Q: The target is a response regulator transcription factor from a Solirubrobacterales bacterium: MPCEAAHARLDLARVLRSLAQDKAARREERQAAHTLQRLGAARTVLARATGQSGELSARELEVLSLVAKGLSDREIAQRLALSPHTVHRHVSNILVRLGESSRTAAVAHATHQGLL

The starting antibody Fv, numbered sequentially along each chain, is: VH: QVQLKESGPGLVAPSQSLSITCTVSGFSRTNNSDHWVRQPPGKGLEWLGVIKPLANTYYNSALMSRVSISKDNSKSQVFLKMKSLQTDDTAMYYCARVYLRGGRDPRQSMYWGQGTSVTVSS VL: QAVVTQESALTTSPGETVTLTCRSSTGADPYGPYVNWVQEKPDHLFTGLIGGTSNRNPGVPARFSGSLIGDKAALTITGAQTEDEAIYFCALWDRHPWVFGGGTKLTVL

In silico complex, binder last:
């Protein structure tokens, strides 16, 4: 029941984010994380529950590598000949696919997983 | 079905160089890292290095002055080069591909080649 | 540099459940180590079993499972079979260096 309740909170958080209710989503995510940590569950279970399945595209991996080097979205756009809007969308998609909430966390995740 | 096959020289004289080619078939994804690993006779596994999806390379620090890894994605090949071989470099040499799903942690699959024997002898 | 420790040998019988463990000298990672399990059979045949701590490779029998138990990674074989007699390596996939354990020889009698 507590593990199932934590997964339900993560599902709710995804819906809340789709409704642009980011504060409420973060609250649900924090509660789920606290429950999973109390049960001894690894970060791996939480990451599985909050991200989308699917492989990063070759372009997304290139964008993430430039984020890791400290480039801004505008600098990345210039380097890759993309619009800043397209880079912003790539960064947002990367965060969702990796189940991370920040660029720094996404870089750390990808580095630890061996993508970078 | 994914297959990796190493092709190397078999016998190498001391002080000479080694080149091994790993050919990968049955795999069409780009988010993979390719590792080289060896096993000396009667011993455990020793990691030699990796080439990451964007071609950055990382090597075992004890060997990094002698090891070079490269790849040709158009031919689905990964290359190991080692220089200045000595008899204690005698081992089975393996390539291994880790498919990095790029989504959730632990979604990794590791595929191993059958290995190629390299003997360093006069 | 991390040292990865495994049991040197274990013996089990067909039908029994056996658990192999793998521990890093640097202790538990708060984010969990990315642990891979690899089986070596005669003639130097290596097969990847488990990637990313608990993800079973395609085609690997369901009797193999991976998990974390305390500060150790574990490979559990539920209902061991005689064909499972092999050497089992764990690998700690970290940024660098990547480190293999010494291997566990599993005998099934």
């Amino acid at each position: 029941m507590p593990c199932e309740a934590a997964h339900a909170r993560l599902d709710l958080a995804r819906v809340l984010r789709s409704l642009a209710q980011d504060k409420a989503a973060r609250r649900e995510e924090r509660q789920a994380a606290h429950t999973l940590q109390r049960l001894g569950a690894a970060r791996t279970v939480l990451a599985r529950a909050t991200g989308q399945s699917g492989e990063l595209s070759a372009r997304e991996l290139e964008v993430l590598s430039l984020v890791a080097k400290g480039l801004s979205d505008r600098e990345i756009a210039q380097r890759l000949a993309l619009s800043p809007h397209t880079v912003h969308r790539h960064v947002s998609n990367i965060l969702v696919r990796l189940g991370e909430s920040s660029r720094t966390a996404a870089v750390a995740h990808a580095t630890h997983q061996g993508l970078l | 079905q994914v297959q990796l096959k190493e092709s190397g020289p078999g016998l190498v004289a001391p002080s000479q160089s080694l080149s091994i080619t790993c050919t990968v078939s049955g795999f069409s994804r780009t988010n993979n890292s390719d590792h080289w690993v060896r096993q000396p006779p009667g011993k455990g596994l020793e990691w030699l290095g990796v080439i990451k999806p964007l071609a950055n390379t990382y090597y075992n620090s004890a060997l990094m002055s002698r090891v070079s890894i490269s790849k040709d994605n158009s031919k689905s090949q990964v290359f190991l080069k080692m220089k200045s071989l000595q008899t204690d470099d005698t081992a089975m040499y393996y390539c291994a591909r880790v498919y990095l799903r790029g989504g959730r942690d632990p979604r990794q699959s590791m595929y191993w080649g059958q290995g190629t024997s390299v003997t360093v002898s006069s | 540099q991390a040292v990865v420790t495994q049991e040197s040998a274990l013996t089990t019988s067909p039908g029994e459940t056996v658990t192999l463990t793998c521990r890093s000298s640097t202790g538990a990672d708060p984010y969990g180590p990315y642990v891979n399990w690899v089986q070596e059979k005669p003639d130097h045949l290596f097969t990847g079993l488990i990637g990313g701590t608990s993800n079973r490779n395609p085609g690997v029998p369901a009797r193999f499972s991976g998990s974390l138990i305390g500060d150790k990674a574990a490979l559990t074989i539920t209902g061991a079979q005689t064909e499972d007699e092999a050497i089992y390596f764990c690998a700690l996939w970290d940024r660098h260096p990547w480190v293999f354990g010494g291997g566990t020889k599993l005998t099934v009698l």

A: Every structure and outcome here comes from computational prediction, assessed at the binding interface, and none is measured.

Q: With H: and L: marking the binder's heavy and light chains, true or false: H:G103D/L:Y34E binds less tightly than the starting reference?

A: True, it is predicted to bind less tightly. In the reference, H:Gly103 grazes the target around Gly54 and Leu98, and L:Tyr34 rests against the target's His112 and Gln113. The variant has no reliable pose, so a cost for burying the new charges is only an inference.

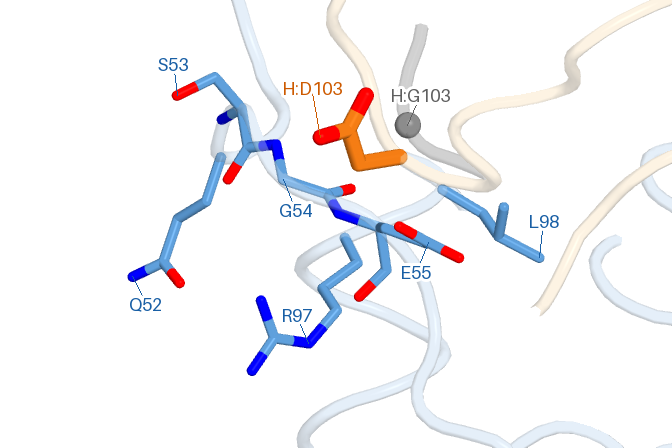
H:G103D is shown near target Gly54, Glu55 and Leu98, with the old residue gray, the new one orange and the target blue. The close-ups each come from a single predicted structure, whose polar contacts are dashed; the description keeps to bonds found in a majority of the models.

Q: With H:L54K/H:Y99A/L:R95K, is binding tightened or loosened?

A: Loosened, by the look of the prediction. H:Leu54 lies against target Leu61 and Glu62, H:Tyr99 hydrogen-bonds to target Glu55, and L:Arg95 touches target Thr111. Alanine cannot supply tyrosine's hydrogen bond, but without a dependable new pose the cause stays open.

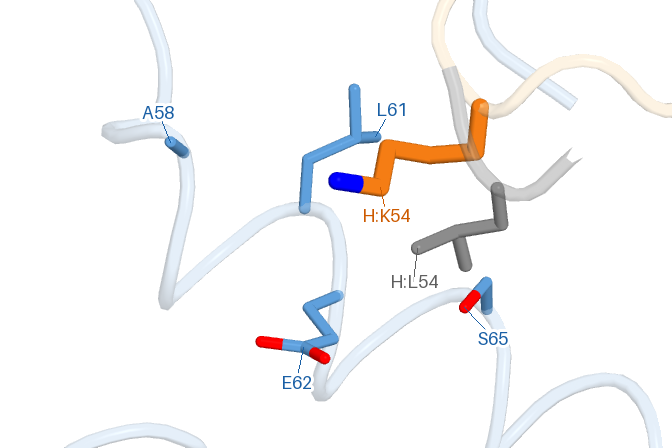
H:L54K is shown beside target Ala58, Leu61, Glu62 and Ser65.

Q: Can I order H:K52D/H:L100S/H:P106V without worrying about losing binding?

A: No, predicted binding drops sharply. H:Lys52 hydrogen-bonds to the backbone of Leu116, the target's last residue, and H:Leu100 covers target Gly114 and Leu115. H:Pro106 has no consistent contact. The variant's pose is uncertain, though aspartate may repel the terminal carboxylate and serine offers less nonpolar surface.

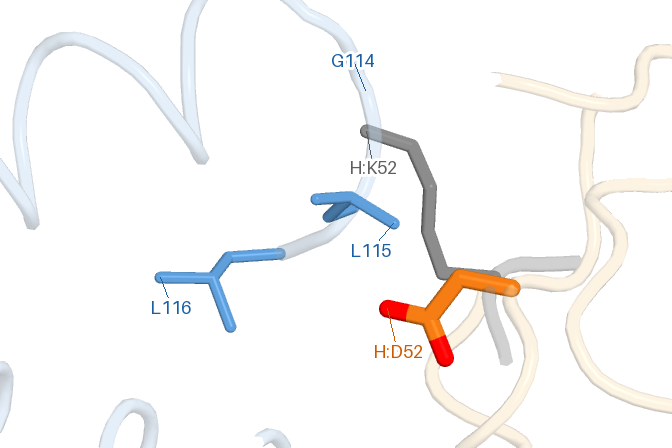
H:K52D is shown with target Gly114, Leu115 and Leu116.

Q: Is H:P53W/H:Y99N/H:G103L an upgrade over the reference?

A: No, it's a predicted downgrade. It replaces H:Pro53, which sits against target Leu61 and Leu115, along with the tyrosine that bonds to target Glu55. Tryptophan and leucine may crowd their sites, but there is no trustworthy pose to confirm that.

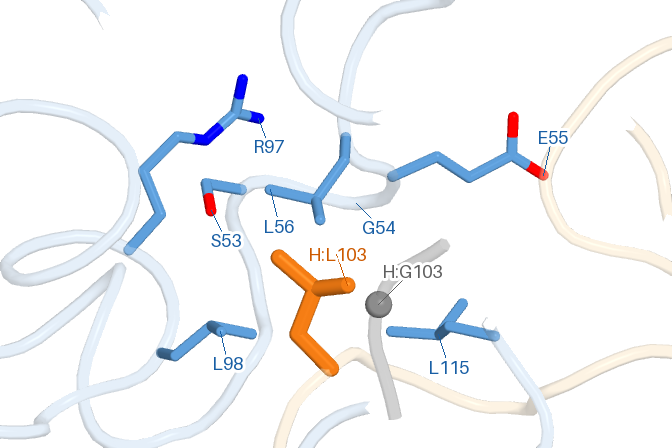
H:G103L is shown among target Gly54, Leu56, Arg97 and Leu98.

Q: Is binding gained or reduced with H:G102L?

A: Gained, in the prediction, and this becomes the reference. The glycine, in CDR-H3, only skims the target. Leucine nestles among target Leu56, Leu98, His109, Gln113 and Leu115, and forms a backbone-to-backbone hydrogen bond with Gly54. The pose shifts, bringing H:Arg101 against target Gly54 and H:Pro106 against Gln113. This lone substitution earns the credit, probably by filling a largely hydrophobic pocket that glycine leaves empty.

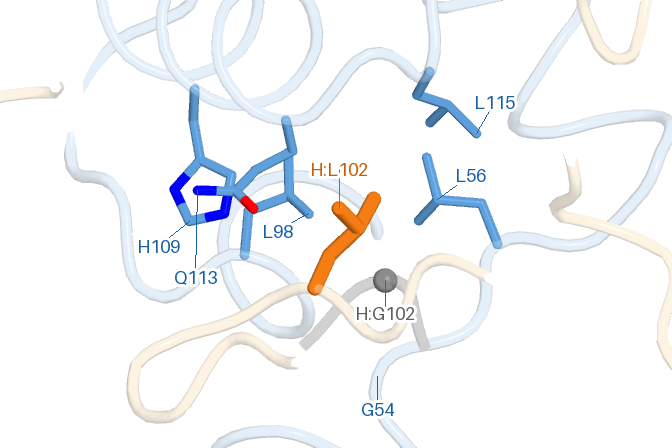
H:G102L is shown among target Leu56, Leu98, His109, Gln113 and Leu115.

Q: True or false: H:P53I/H:L102S/H:P106H binds less tightly than this reference.

A: True, far less tightly in the model. The replaced prolines touch target Leu115 and Gln113, and small, polar serine seems a poor filler for the leucine's pocket. No reliable pose emerges, and the blame cannot be divided.

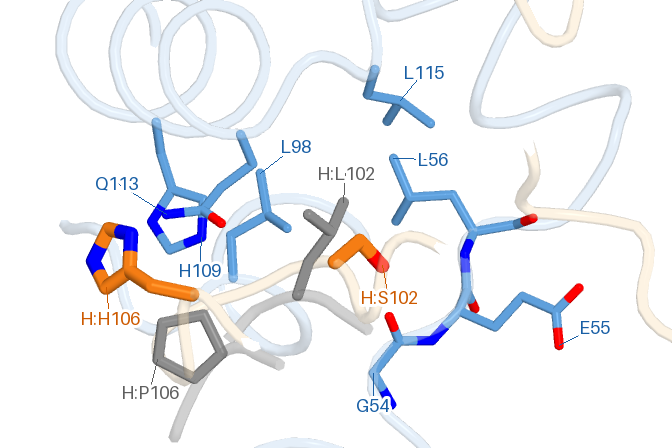
H:L102S/H:P106H is shown with target Leu56, Leu98, Gln113 and Leu115.

Q: Does H:L100N/H:G103Y/L:Y34Q tighten or loosen binding?

A: It loosens it, as modelled. H:Asn100 hydrogen-bonds to target Gln113 but gives up leucine's contact with Gly114 and Leu115, while L:Gln34 loses tyrosine's bond to Gln113. H:Tyr103 reaches target Leu56 and Leu98 and takes over the Gly54 backbone bond from H:Leu102. H:Lys52 also loses its bond to target Leu116. The new contacts apparently fail to repay those displaced.

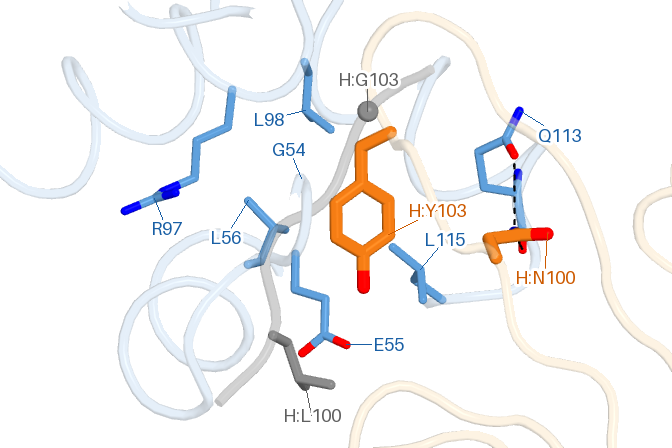
H:G103Y/H:L100N is shown with target Gly54, Leu56, Leu98 and Gln113.

Q: Can I order L:Y31F without risking binding?

A: Yes, predicted binding holds steady, and the reference stays. This CDR-L1 tyrosine leans on target His112, which phenylalanine only brushes, while H:Asn31 gains contact with target Leu56. The hydroxyl seems dispensable.

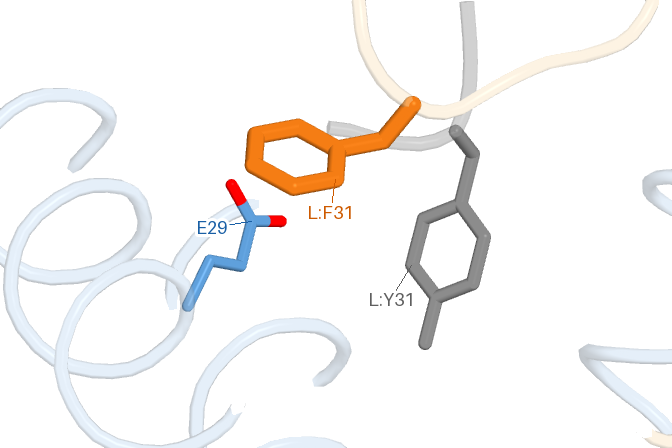
L:Y31F is shown with target Glu29.

Q: Is H:T30S/H:N31E/H:R101L an upgrade?

A: No, it's a computed downgrade. H:Ser30 gains hydrogen bonding to target Glu55 and H:Glu31 keeps asparagine's contacts, but H:Leu101 loses arginine's touch on target Gly54. The pose shifts, and despite gains elsewhere, H:Leu102 and H:Gly103 lose their backbone bonds to target Gly54 and His109. An unseated CDR-H3 could explain it, as could placing an acid beside Glu55.

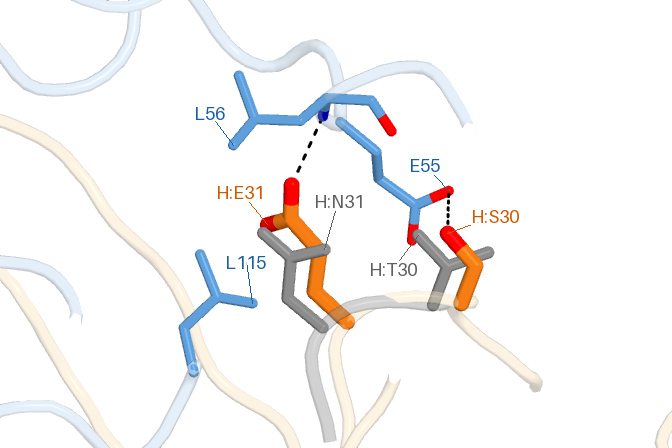
H:N31E/H:T30S is shown with target Glu55, Leu56 and Leu115.

Q: Is binding gained or reduced with H:K52S/L:W93Y?

A: Reduced, the prediction says. Serine touches target Leu116 but lacks lysine's bond to its backbone, and tyrosine only grazes target Gln113 and Gly114, where the larger tryptophan sits snugly. In the shifted pose H:Asn56 and H:Tyr58 bond to Leu116 instead, but H:Ser33 and H:Gly103 lose their hydrogen bonds to the target.

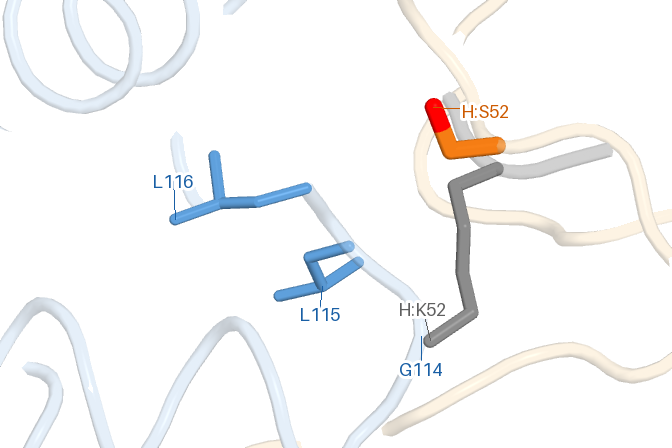
H:K52S is shown beside target Gly114, Leu115 and Leu116.

Q: True or false: H:K52R binds less tightly than the reference.

A: False; predicted binding is roughly equal, so lysine stays. Arginine hydrogen-bonds to the target backbone at Gly114 rather than Leu116, with a shift in pose. Either long, positive side chain seems to suit this end of the target.

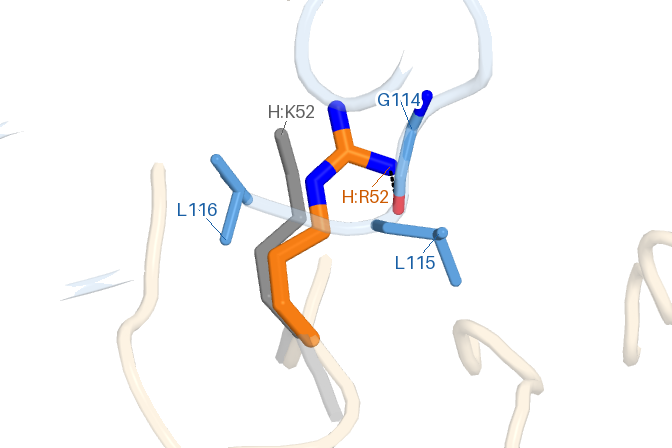
H:K52R is shown beside target Gly114, Leu115 and Leu116.

Q: With H:S33A/H:L100D, is binding tightened or loosened?

A: Loosened, going by the model. Alanine drops serine's hydrogen bond to the backbone of target Gly114. Aspartate still meets target Gln113 but loses leucine's hold on Gly114 and Leu115, and H:Leu102 loses its bond to target Gly54. A charge probably suits this patch poorly, although neither substitution is isolated.

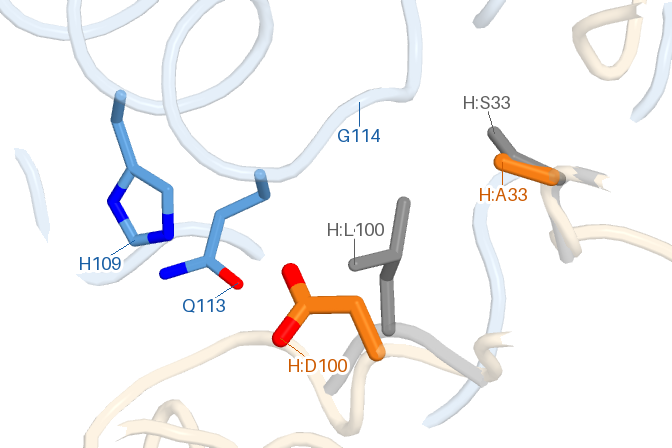
H:L100D/H:S33A is shown with target His109, Gln113 and Gly114.

Q: Can I order H:T30R/H:L100I/L:Y34N without fear of losing binding?

A: Yes, binding is expected to improve, and all three enter the reference. Where threonine hardly reaches the target, H:Arg30 forms a salt bridge with Glu55, bonds to the Leu56 backbone and touches Ser57. H:Ile100 preserves leucine's contacts. L:Asn34 trades tyrosine's bond to target Gln113 for one to the His112 backbone, while H:Gln108 picks up Gln113. The charge pairing is a plausible contributor, but the credit belongs to the set.

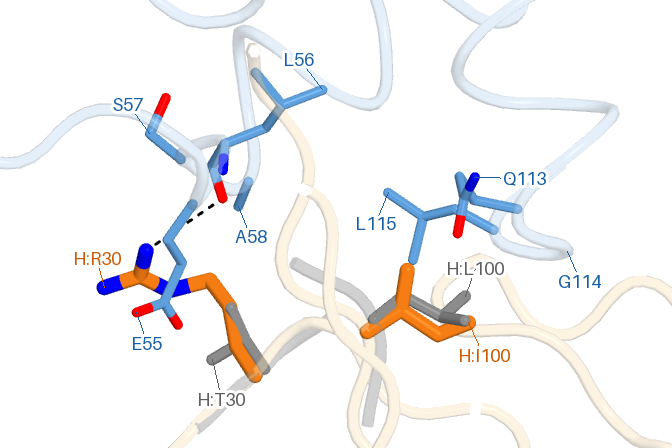
H:L100I/H:T30R is shown with target Glu55, Leu56, Ser57, Gln113 and Leu115.

Q: Is H:S33T/H:Y58H an upgrade over that reference?

A: Yes, a large predicted upgrade, and both are carried forward. H:Thr33 loses serine's bond to target Gly114, and neither residue at H:58 makes consistent contact. Elsewhere H:Tyr99 bonds to target Glu55 and H:Asn31 settles against Leu56, while H:Arg30 and H:Ile100 give up some contact. The effect may be indirect, as these contacts don't explain its size.

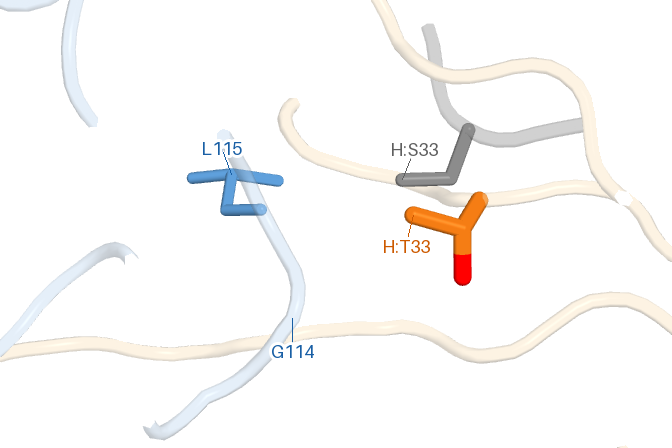
H:S33T is shown with target Gly114 and Leu115.

Q: Is binding gained or reduced with H:N32Y/L:Y31T?

A: Neither; predicted binding is about unchanged, and the reference stays. H:Tyr32 only skims target Leu115, as asparagine does. L:Thr31 loses tyrosine's contact with target His112. Around target Glu55, H:Arg29 and H:Arg30 gain contacts while H:Tyr99 loses its hydrogen bond, so the changes may cancel.

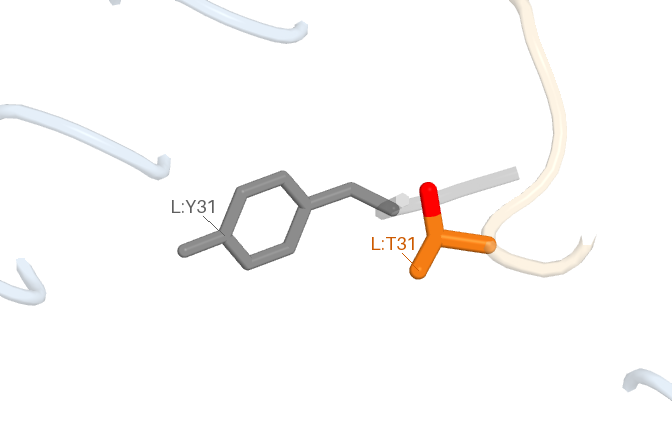
L:Y31T is shown with no target residue close enough to draw.

Q: True or false: H:L54F/H:R101K/L:D29H binds less tightly than the reference.

A: True, according to the prediction. Phenylalanine keeps leucine's contacts and adds target Ser65, and lysine still touches target Gly54. However, L:His29 loses aspartate's hydrogen bond to target His112, and H:Asn31 and H:Leu102 lose theirs to the target backbone at Leu56 and Gly54. Those losses may outweigh the extra packing.

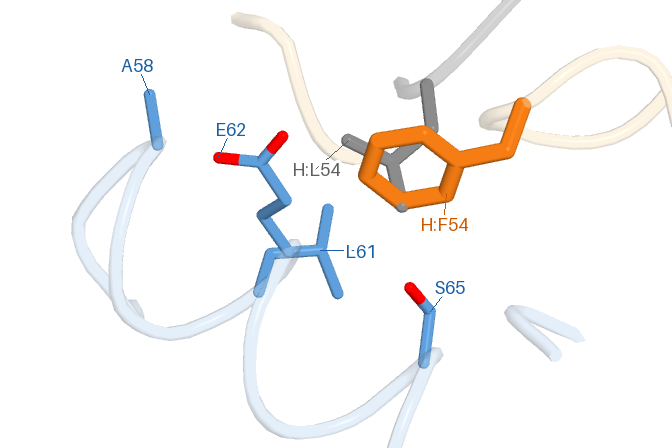
H:L54F is shown beside target Ala58, Leu61, Glu62 and Ser65.

Q: Does H:R101N/H:L102N/H:Q108T tighten or loosen binding?

A: It loosens it greatly, as modelled. H:Asn102 still bonds to target Gly54, but of the pocket that leucine fills, it lies against only Leu98. H:Asn101 scarcely meets the target, H:Thr108 loses glutamine's hydrogen bonding to target Gln113, and the pose shifts. A polar amide in a hydrophobic pocket is a likely part of the cost.

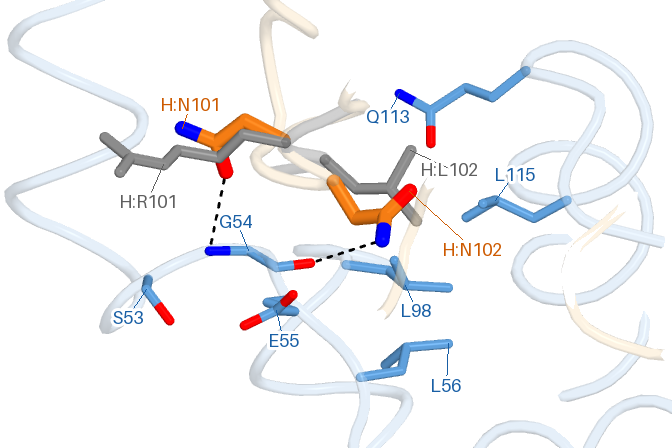
H:L102N/H:R101N is shown with target Gly54, Leu56, Leu98, Gln113 and Leu115.

Q: Which design comes out best overall?

A: The one carrying H:T30R/H:S33T/H:Y58H/H:L100I/H:G102L/L:Y34N. It has a confidently modelled interface and is predicted to bind far better than the start.

Its sequence is: VH: QVQLKESGPGLVAPSQSLSITCTVSGFSRRNNTDHWVRQPPGKGLEWLGVIKPLANTHYNSALMSRVSISKDNSKSQVFLKMKSLQTDDTAMYYCARVYIRLGRDPRQSMYWGQGTSVTVSS VL: QAVVTQESALTTSPGETVTLTCRSSTGADPYGPNVNWVQEKPDHLFTGLIGGTSNRNPGVPARFSGSLIGDKAALTITGAQTEDEAIYFCALWDRHPWVFGGGTKLTVL

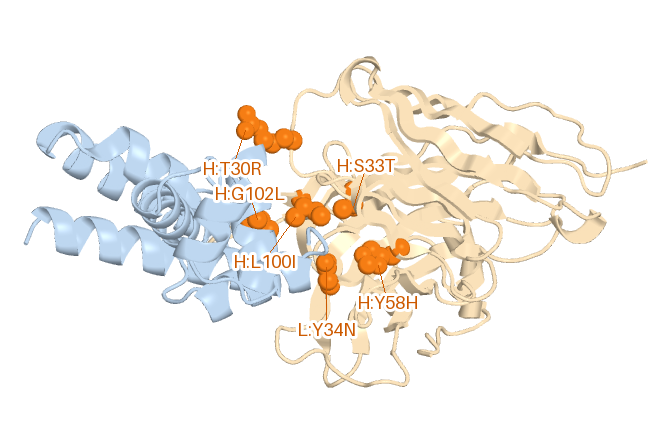
The whole final complex is shown with the target pale blue, the binder pale orange and side chains that differ from the start as orange spheres.

Q: What does this target want from a binder?

A: Most clearly, the predictions favor leucine at H:102, in the pocket lined by target Leu56, Leu98 and Leu115. They also favor leucine or isoleucine at H:100, against target Gln113 and Leu115, and lysine or arginine at H:52, near the target's C-terminus.

Around that core, the favored design surrounds target Glu55 with H:Arg29, H:Arg30 and H:Tyr99, and covers target Leu61 with nonpolar H:Pro53 and H:Leu54. Hydrogen bonds run from H:Asn31 to the target's Leu56 backbone, from H:Gln108 to Gln113, and from L:Asp29 and L:Asn34 to His112. H:Thr33 and H:His58 are favored as a pair, for unclear reasons, while L:31 tolerates change.

The predictions argue against polar or acidic residues at H:100, polar ones at H:102, short ones at H:52, and replacing H:Gly103, though each warning rests on combined substitutions. They also disfavor new contacts that come at the expense of the backbone bond between H:Leu102 and target Gly54.